A tyrosine on a β-strand offers both its aromatic ring and its backbone at the site considered here. It belongs to the target, an ORC1/DEAH AAA+ ATPase domain-containing protein from Desulfobacterales.

Target sequence: MNPSSYFAFDDFARALENLENAFRNENDRYLMLTGETGVGKTWLCRQLNTVLDRCRHRVFYFSHARHLSATALIRVLATWMRLPTRRSHSETLQGLISALGEHPHQLLLWFDEAHELADETLLEAKALAESDLDGSCPVRILLIGMPLLRDRVQAIAPLWRRIVVREELTGLTFDELPPFIEHHFGAENLQRICQQGLHILFERARGIPGLVVPRFKKILAENKSGGPIDPLFLDDMLQRWELT

Starting sequence of the 93-residue minibinder: GFEEEVDELKALLEEYDDEFDGVDIMIYALFSIFYGIDDPEEKREVVEFAIEYILDTDFSEEFREHLIENVRNQAGFLGIDDEEFDELLERAR

Computed backbone of the complex, before any changes:
Amino acid sequence: MNPSSYFAFDDFARALENLENAFRNENDRYLMLTGETGVGKTWLCRQLNTVLDRCRHRVFYFSHARHLSATALIRVLATWMRLPTRRSHSETLQGLISALGEHPHQLLLWFDEAHELADETLLEAKALAESDLDGSCPVRILLIGMPLLRDRVQAIAPLWRRIVVREELTGLTFDELPPFIEHHFGAENLQRICQQGLHILFERARGIPGLVVPRFKKILAENKSGGPIDPLFLDDMLQRWELT
Amino acid sequence: GFEEEVDELKALLEEYDDEFDGVDIMIYALFSIFYGIDDPEEKREVVEFAIEYILDTDFSEEFREHLIENVRNQAGFLGIDDEEFDELLERAR
């Protein structure tokens, strides 16, 4: 579930600040954001997009990177720049690189699920990011994905050394869990769960917001009386839910 | 407001060898054009256009689900959250 407003826990706030500073402080060509599913990577990228200078930057967000071919990448960019796209791959790429040297915006290529990005697509994106002859840095790349993305990129020397900003979201701390629950479910629902119940919830959700929210919803749905939630019932119910 | 861009993307799609790849390209390119636009109605219109195109085209159910999720994620970057997106999707069905 996506809340109407986002809770900026410490991990999130730090990563957002570092990525914003990296885009603002010029020309780190390669950045990386990792974390488990549900930790808030996509929401962070949406917030980052709202704070970037639209006069300088143009974001291209590629969801489902598994299906993004190198040809598709080049054609999306060429189409946006109003360049011919029904030419050979080489001709399209050459035209795009030439146009990037004259384009007023720095293009930001954000690849979500990048742990599944095809090698040829990543190499094409790298070629674009390194296409400038004058150091203008016309293209920058943000790789977004599961923690295994880090291992994949480390295997691609020398790309790993070129990733200056490497942010990881690990989720809420335990101390952040109560205010997170209050934010999404209100103080009255937070008051129904004791400290032992909070520890059980935190341990089973591993502090991941996307695991906390559905679990707390389930807890509330199974405890319609509105009174205090028994931590032993909570533990047993979550265990059963997790097996399904 | 975006008819010229849409016409160019449709022409590209019609000439594409692999219609599945072409539709993904169209989605990415379309939303990239509107990514920096502040007008909320234009944002809703581009999302509605994409949904209607996907639902009106004879795609397999699996591929249709893939495309809708792609549009949902792209709409999020226009500021259209999942609740609003579900509302738009239900209106188009």

All structures and binding outcomes here are computed, and none has been tested by experiment.

The binder reaches the tyrosine, Tyr61, with helix 4, while helix 2 lies against the target's Phe60, Phe62 and Val76, and helix 1 approaches its Arg75 and Arg86. Each variant carries substitutions in the binder and is compared with the parent sequence, the best design up to that point.

## Variant 1: positions 15, 16 and 74

With Glu15→Trp and Tyr16→Leu in helix 1 and Gln74→Tyr in helix 4, predicted binding is much weaker. In the parent, Glu15 makes a backbone hydrogen bond with the target's Arg86, Tyr16 rests on its Arg75, and Gln74 bonds to its Tyr61 backbone. The variant has no reliable placement, so the damage cannot be traced to one substitution.

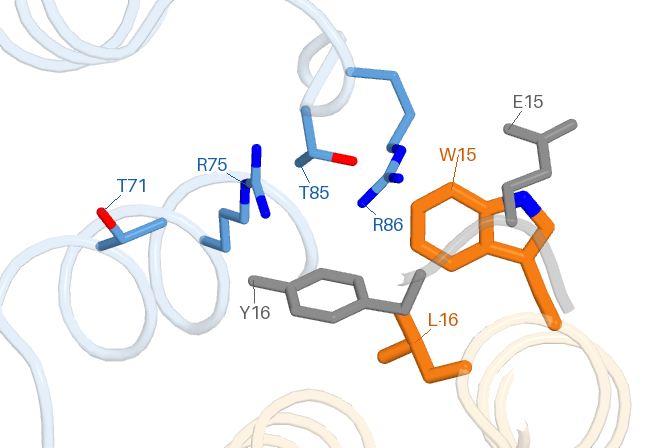
Glu15→Trp and Tyr16→Leu, overlaid on the parent's pose near Arg75 and Arg86, with old side chains gray, new ones orange and target residues blue. The close-ups each come from a single predicted structure, whose polar contacts are dashed; the text follows the consensus of the predictions, so the two can differ.

## Variant 2: positions 5 and 34

Glu5→Leu in helix 1 and Phe34→Trp in helix 2 leave predicted binding essentially unchanged. Glu5 only grazes the target's Arg82, and neither new side chain makes a lasting contact. The binder's Gln74 gains a hydrogen bond to the target's Ser63 without evident benefit, and the parent stays.

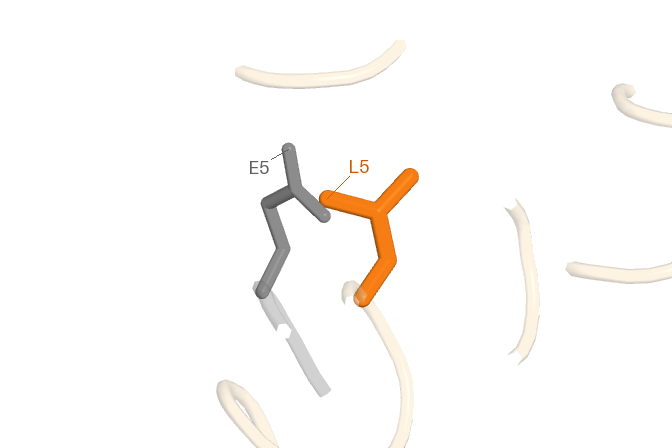
Glu5→Leu, with the old binder overlaid on the new pose and no target residue near enough to draw.

## Variant 3: position 16

Computed binding goes down with Tyr16→Met alone. The tyrosine lies against the target's Arg75, whereas methionine hardly reaches it. A flat ring probably suits the arginine better than a thin, flexible chain does.

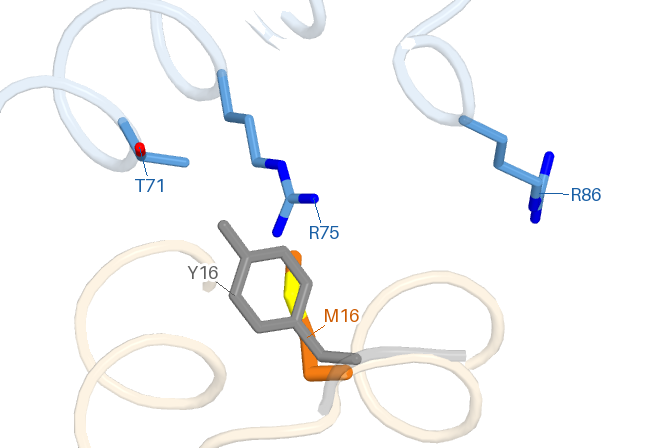
Tyr16→Met with the target's Thr71, Arg75 and Arg86.

## Variant 4: positions 24 and 29

Asp24→Tyr and Ala29→Phe, both in helix 2, reduce predicted binding. Asp24 has no stable partner, and Ala29 only brushes the target's Val76 and Thr79. The new rings meet the target's His67 and Thr79 respectively, and the binder's Gln74 gains packing against the target's Tyr61. These added contacts do not explain the decline.

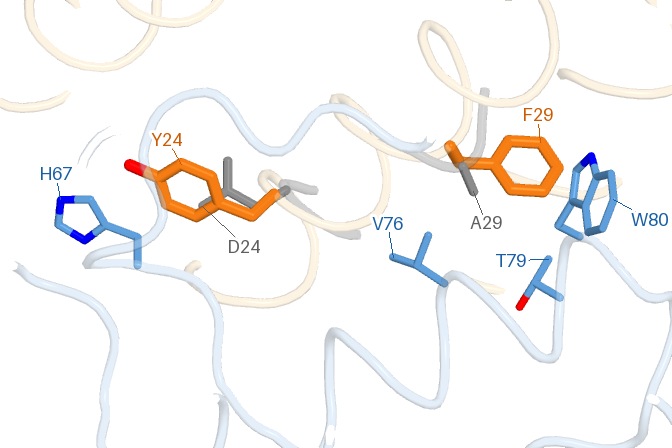
Asp24→Tyr and Ala29→Phe with the target's His67, Val76, Thr79 and Trp80.

## Variant 5: positions 25 and 82

Ile25→Lys in helix 2 and Asp82→Ser in helix 5 send computed binding sharply down. No dependable complex emerges. Ile25 sits against the target's Val76, while Asp82 has no regular contact. The likelier culprit is therefore lysine, which would bring a charge to a hydrophobic contact, though it is not tested alone.

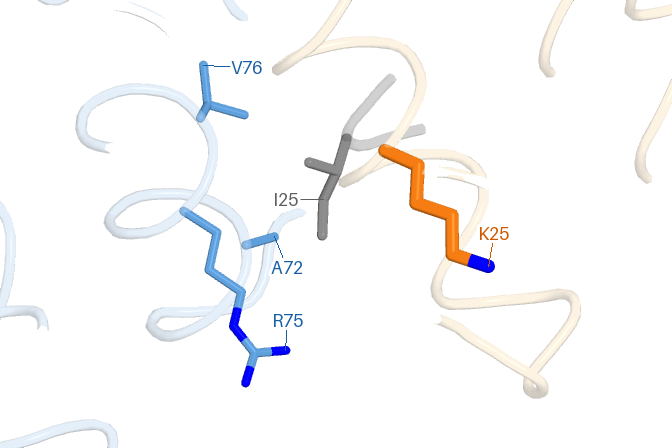
Ile25→Lys, overlaid on the parent's pose beside the target's Ala72, Arg75 and Val76.

## Variant 6: positions 12 and 77

Predicted binding is stronger with Leu12→Arg in helix 1 and Phe77→Leu in helix 4. Leu12 just skims the target's Thr79, but the longer, polar arginine hydrogen-bonds to the backbone of Thr79 and Leu83. Leu77 keeps the phenylalanine's packing against the target's Cys45, Arg46, Tyr61 and Trp110, while losing its contact with Asn49.

Elsewhere, the binder's Glu8, Glu15 and Tyr28 gain contacts with the target's Arg82, Thr85 and Tyr61 respectively. Either substitution could be responsible for the improvement, and both enter the parent sequence.

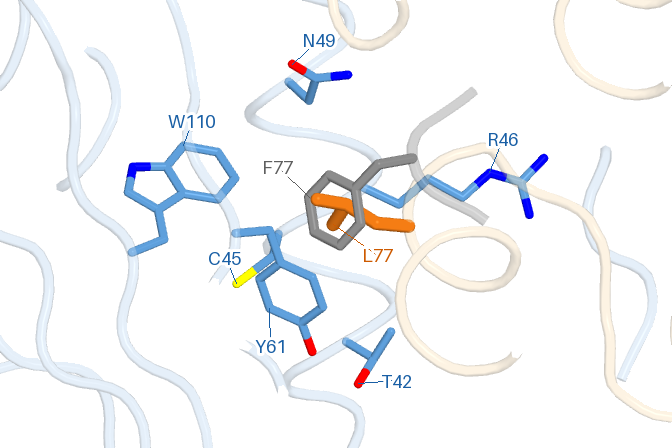
Phe77→Leu among the target's Cys45, Arg46, Asn49, Tyr61 and Trp110.

## Variant 7: positions 28, 74 and 77

Combining Tyr28→Leu in helix 2 with Gln74→Leu and Leu77→Tyr in helix 4 greatly reduces predicted binding. The parent's Tyr28 lies against the target's Tyr61, Phe62 and Val76 and bonds to its His64 backbone. Gln74 bonds to the target's Tyr61 backbone, and Leu77 fills the patch by its Trp110. Leucine side chains cannot form hydrogen bonds, and tyrosine may crowd that patch, but without a trustworthy pose these remain possibilities.

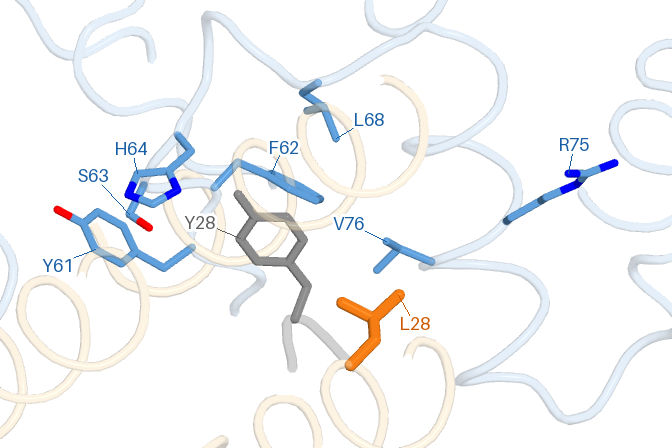
Tyr28→Leu, overlaid on the parent's pose near the target's Tyr61, Phe62, His64 and Val76.

## Variant 8: positions 14, 25 and 69

Glu14→Asp, Ile25→Leu and Glu69→Pro make predicted binding weaker. Position 14 keeps its backbone hydrogen bond with the target's Arg86, and position 25 still meets its Ala72, Arg75 and Val76. Pro69, however, largely loses the glutamate's contact with the target's His64. Proline also lacks the amide hydrogen used in a helix and may disturb helix 4, although the other substitutions could contribute.

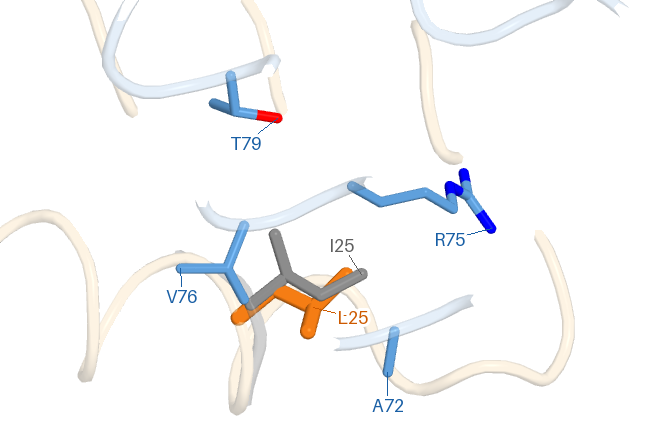
Ile25→Leu with the target's Ala72, Arg75, Val76 and Thr79.

## Variant 9: position 16

Tyr16→Phe reduces predicted binding. In the current parent, this helix 1 tyrosine hydrogen-bonds to the target's Thr79. Phenylalanine rests on Arg75 but has no hydroxyl for that bond, and the binder's Asp81 also loses touch with the target's Pro3. Together with the methionine variant, this suggests that a hydroxyl-bearing ring suits the position best.

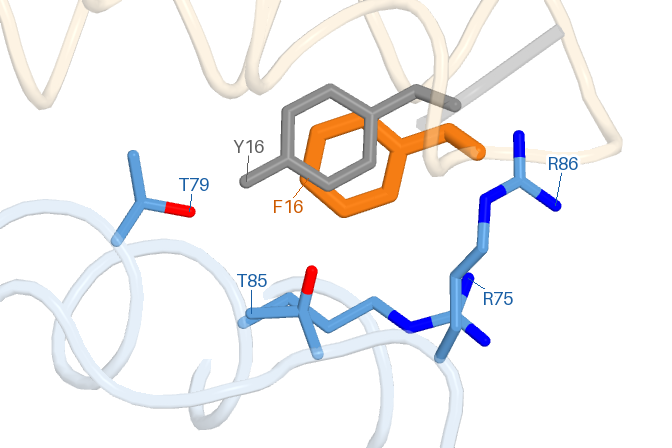
Tyr16→Phe with the target's Arg75, Thr79, Thr85 and Arg86.

## Variant 10: positions 28 and 31

Computed binding goes down steeply with Tyr28→Phe and Phe31→Ile in helix 2. The variant finds no convincing position on the target. Phe28 keeps a ring but cannot make the hydroxyl's bond to the target's His64 backbone. Phe31 has no consistent target contact, though replacing it might alter the binder's own packing.

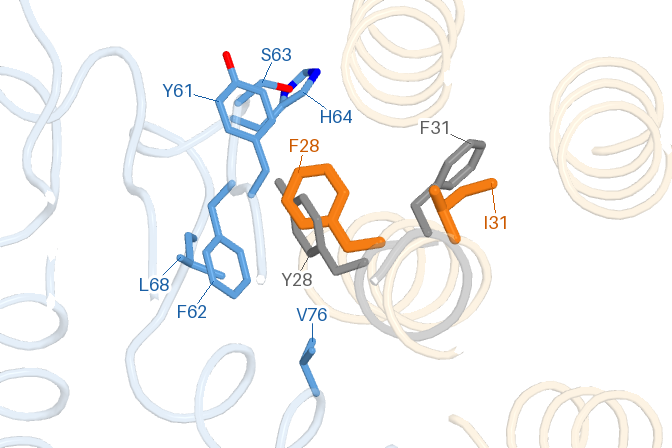
Tyr28→Phe and Phe31→Ile with the target's Tyr61, Phe62, His64 and Val76.

## Variant 11: positions 28 and 70

When Tyr28→Phe is paired with Asn70→His in helix 4, predicted binding is far weaker. The docking is again uncertain. Asn70 hydrogen-bonds to the target's Ser63 and leans on its His64, so both substitutions alter polar groups that hold the same target loop. Either could account for the loss.

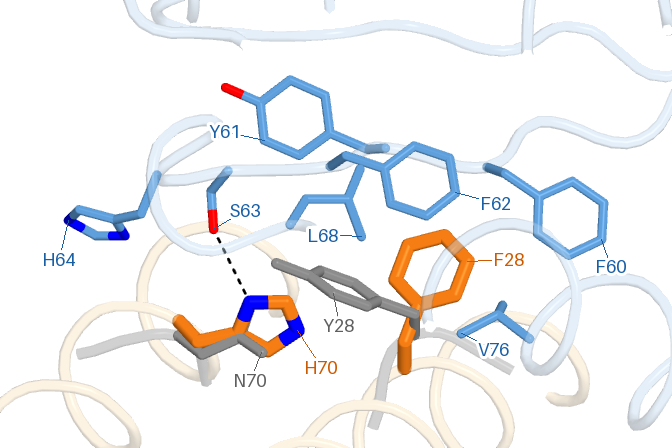
Tyr28→Phe and Asn70→His with the target's Phe62, Ser63, His64 and Val76.

## Variant 12: position 76

Gly76→Ile in helix 4 improves predicted binding. Glycine makes only marginal contact with the target's Arg46, whereas isoleucine packs against its Thr42. The added nonpolar surface probably helps, and replacing glycine may also steady the helix.

The binder's Ser32 trades a hydrogen bond with the target's Trp80 for one with the Val59 backbone. The binder's Glu69 and Leu77 lose packing against the target's His64 and Cys45 respectively. Ile76 is carried forward.

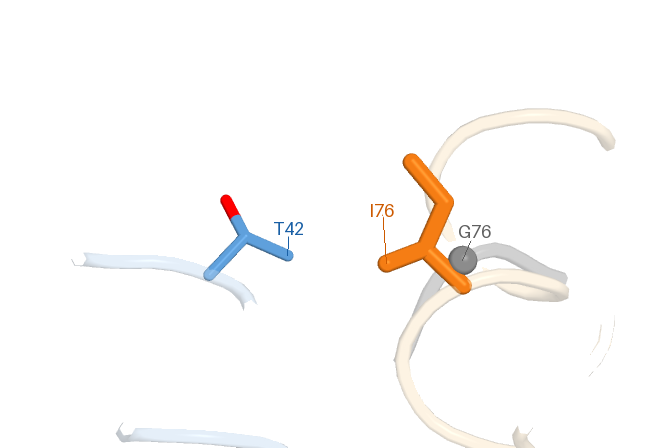
Gly76→Ile beside the target's Thr42.

## Variant 13: position 69

Predicted binding is about the same after Glu69→Asp in helix 4. The glutamate now only brushes the target's His64, while the shorter aspartate both packs against it and forms a hydrogen bond. An added bond need not bring a net gain, perhaps because water competes for the same groups. The parent keeps Glu69.

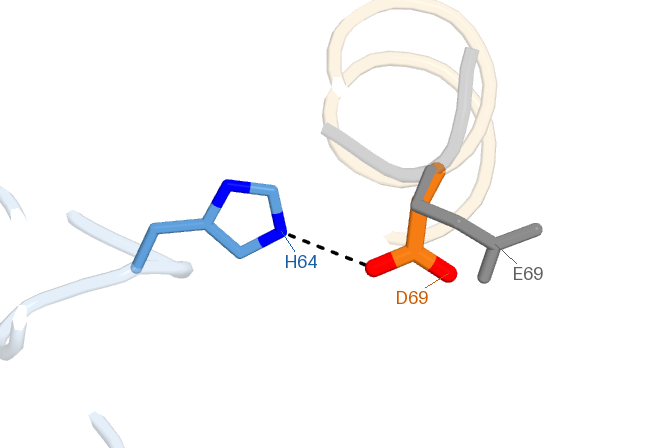
Glu69→Asp beside the target's His64.

## Variant 14: position 81

Asp81→Ser, in a binder loop, leaves computed binding practically unchanged. Aspartate touches the target's Pro3, and serine has no lasting partner. That contact appears to matter little, and the substitution is not kept.

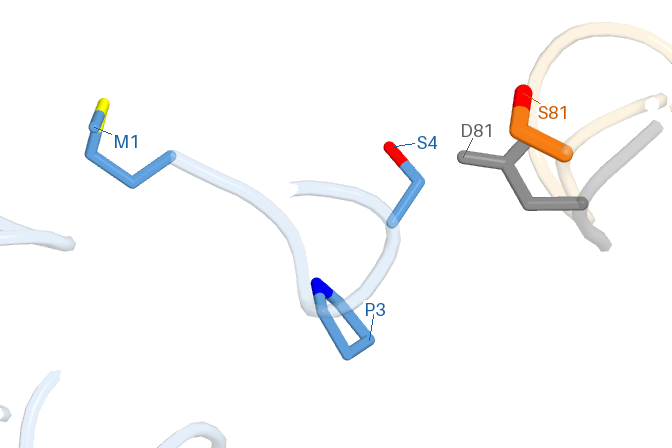
Asp81→Ser with the target's Met1, Pro3 and Ser4.

## Variant 15: positions 28 and 32

With Tyr28→Phe and Ser32→Ile in helix 2, predicted binding is greatly reduced. No reliable pose remains. Ser32 lies against the target's Phe60 and bonds to its Val59 backbone, a role for which isoleucine is bulky and lacks a hydroxyl.

Every variant that replaces Tyr28 fares very poorly, but each has other substitutions. In this parent, Tyr28 packs against the target's Tyr61, Phe62 and Val76 without a clear hydrogen bond, so the importance of its hydroxyl remains an inference.

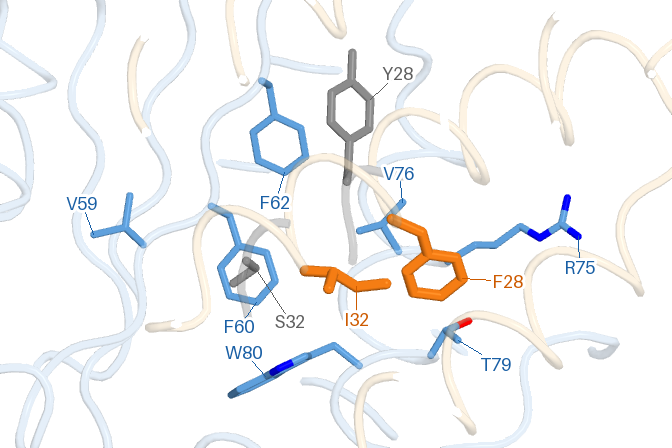
Tyr28→Phe and Ser32→Ile with the target's Val59, Phe60, Phe62 and Val76.

## Variant 16: positions 17, 37 and 73

Computed binding goes up with Asp17→Glu, Ile37→Val and Asn73→Arg. Position 17 in helix 1 and position 37 in a loop have no persistent target contact before or after. In helix 4, Arg73 keeps the asparagine's packing against the target's Ser63 and gives up its hydrogen bond to His64, forming salt bridges with Asp112 and Glu113 instead. A long, positive side chain suits this acidic pair and plausibly explains the gain, though it is not isolated. All three substitutions are kept.

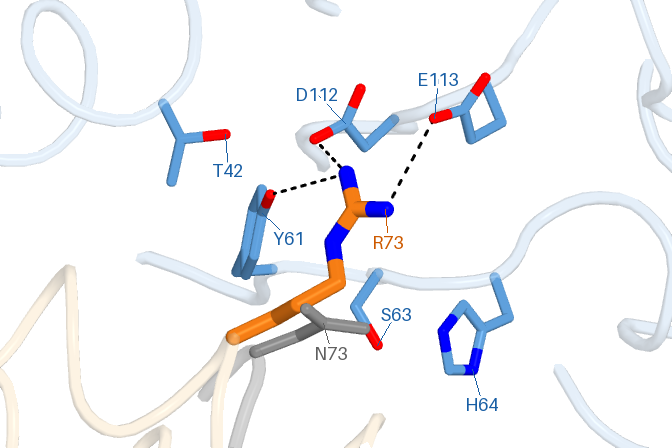
Asn73→Arg with the target's Ser63, His64, Asp112 and Glu113.

## What the target wants from a binder

Variant 16 is the best design overall, with a confidently modelled interface and much stronger predicted binding than the start. It carries Leu12→Arg, Asp17→Glu, Ile37→Val, Asn73→Arg, Gly76→Ile and Phe77→Leu.

Final sequence: GFEEEVDELKARLEEYEDEFDGVDIMIYALFSIFYGVDDPEEKREVVEFAIEYILDTDFSEEFREHLIENVRRQAILLGIDDEEFDELLERAR

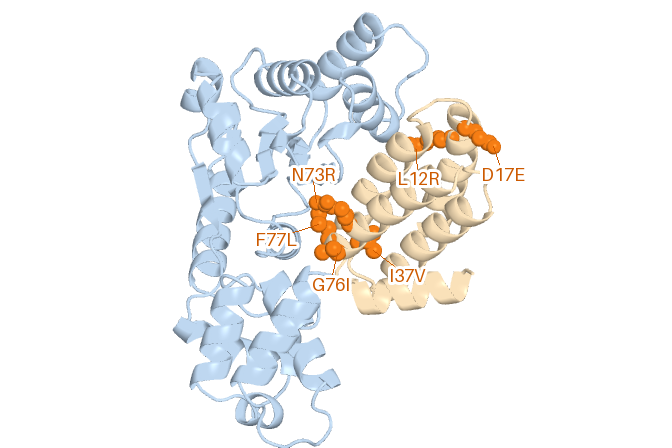
The final complex, with the target pale blue, the binder pale orange and side chains that differ from the start as orange spheres.

The predictions favor nonpolar side chains at binder positions 25, 76 and 77: isoleucine against the target's Ala72, Arg75 and Val76, isoleucine against its Thr42, and leucine by its Cys45, Tyr61 and Trp110. They favor tyrosine at position 16, which finally bonds to the target's Thr79 and Thr85, and, less conclusively, at position 28, which combines packing with a bond to the target's His64 backbone.

Along the target's stretch from Val59 to His64, the better models retain the binder's Ser32, Asn70 and Gln74 as hydrogen-bonding partners. Its Arg73, Glu19 and Asp38 supply complementary charges to the target's acidic pair, Arg75 and Arg54 respectively. The binder's Arg12 is retained, but its backbone bonds are not evident in the final interface.

The predictions argue against methionine or phenylalanine at binder position 16. From combined substitutions, they also caution against replacing Tyr28 or Gln74, putting lysine at 25 or proline at 69, and adding bulk at 24, 29 or 32.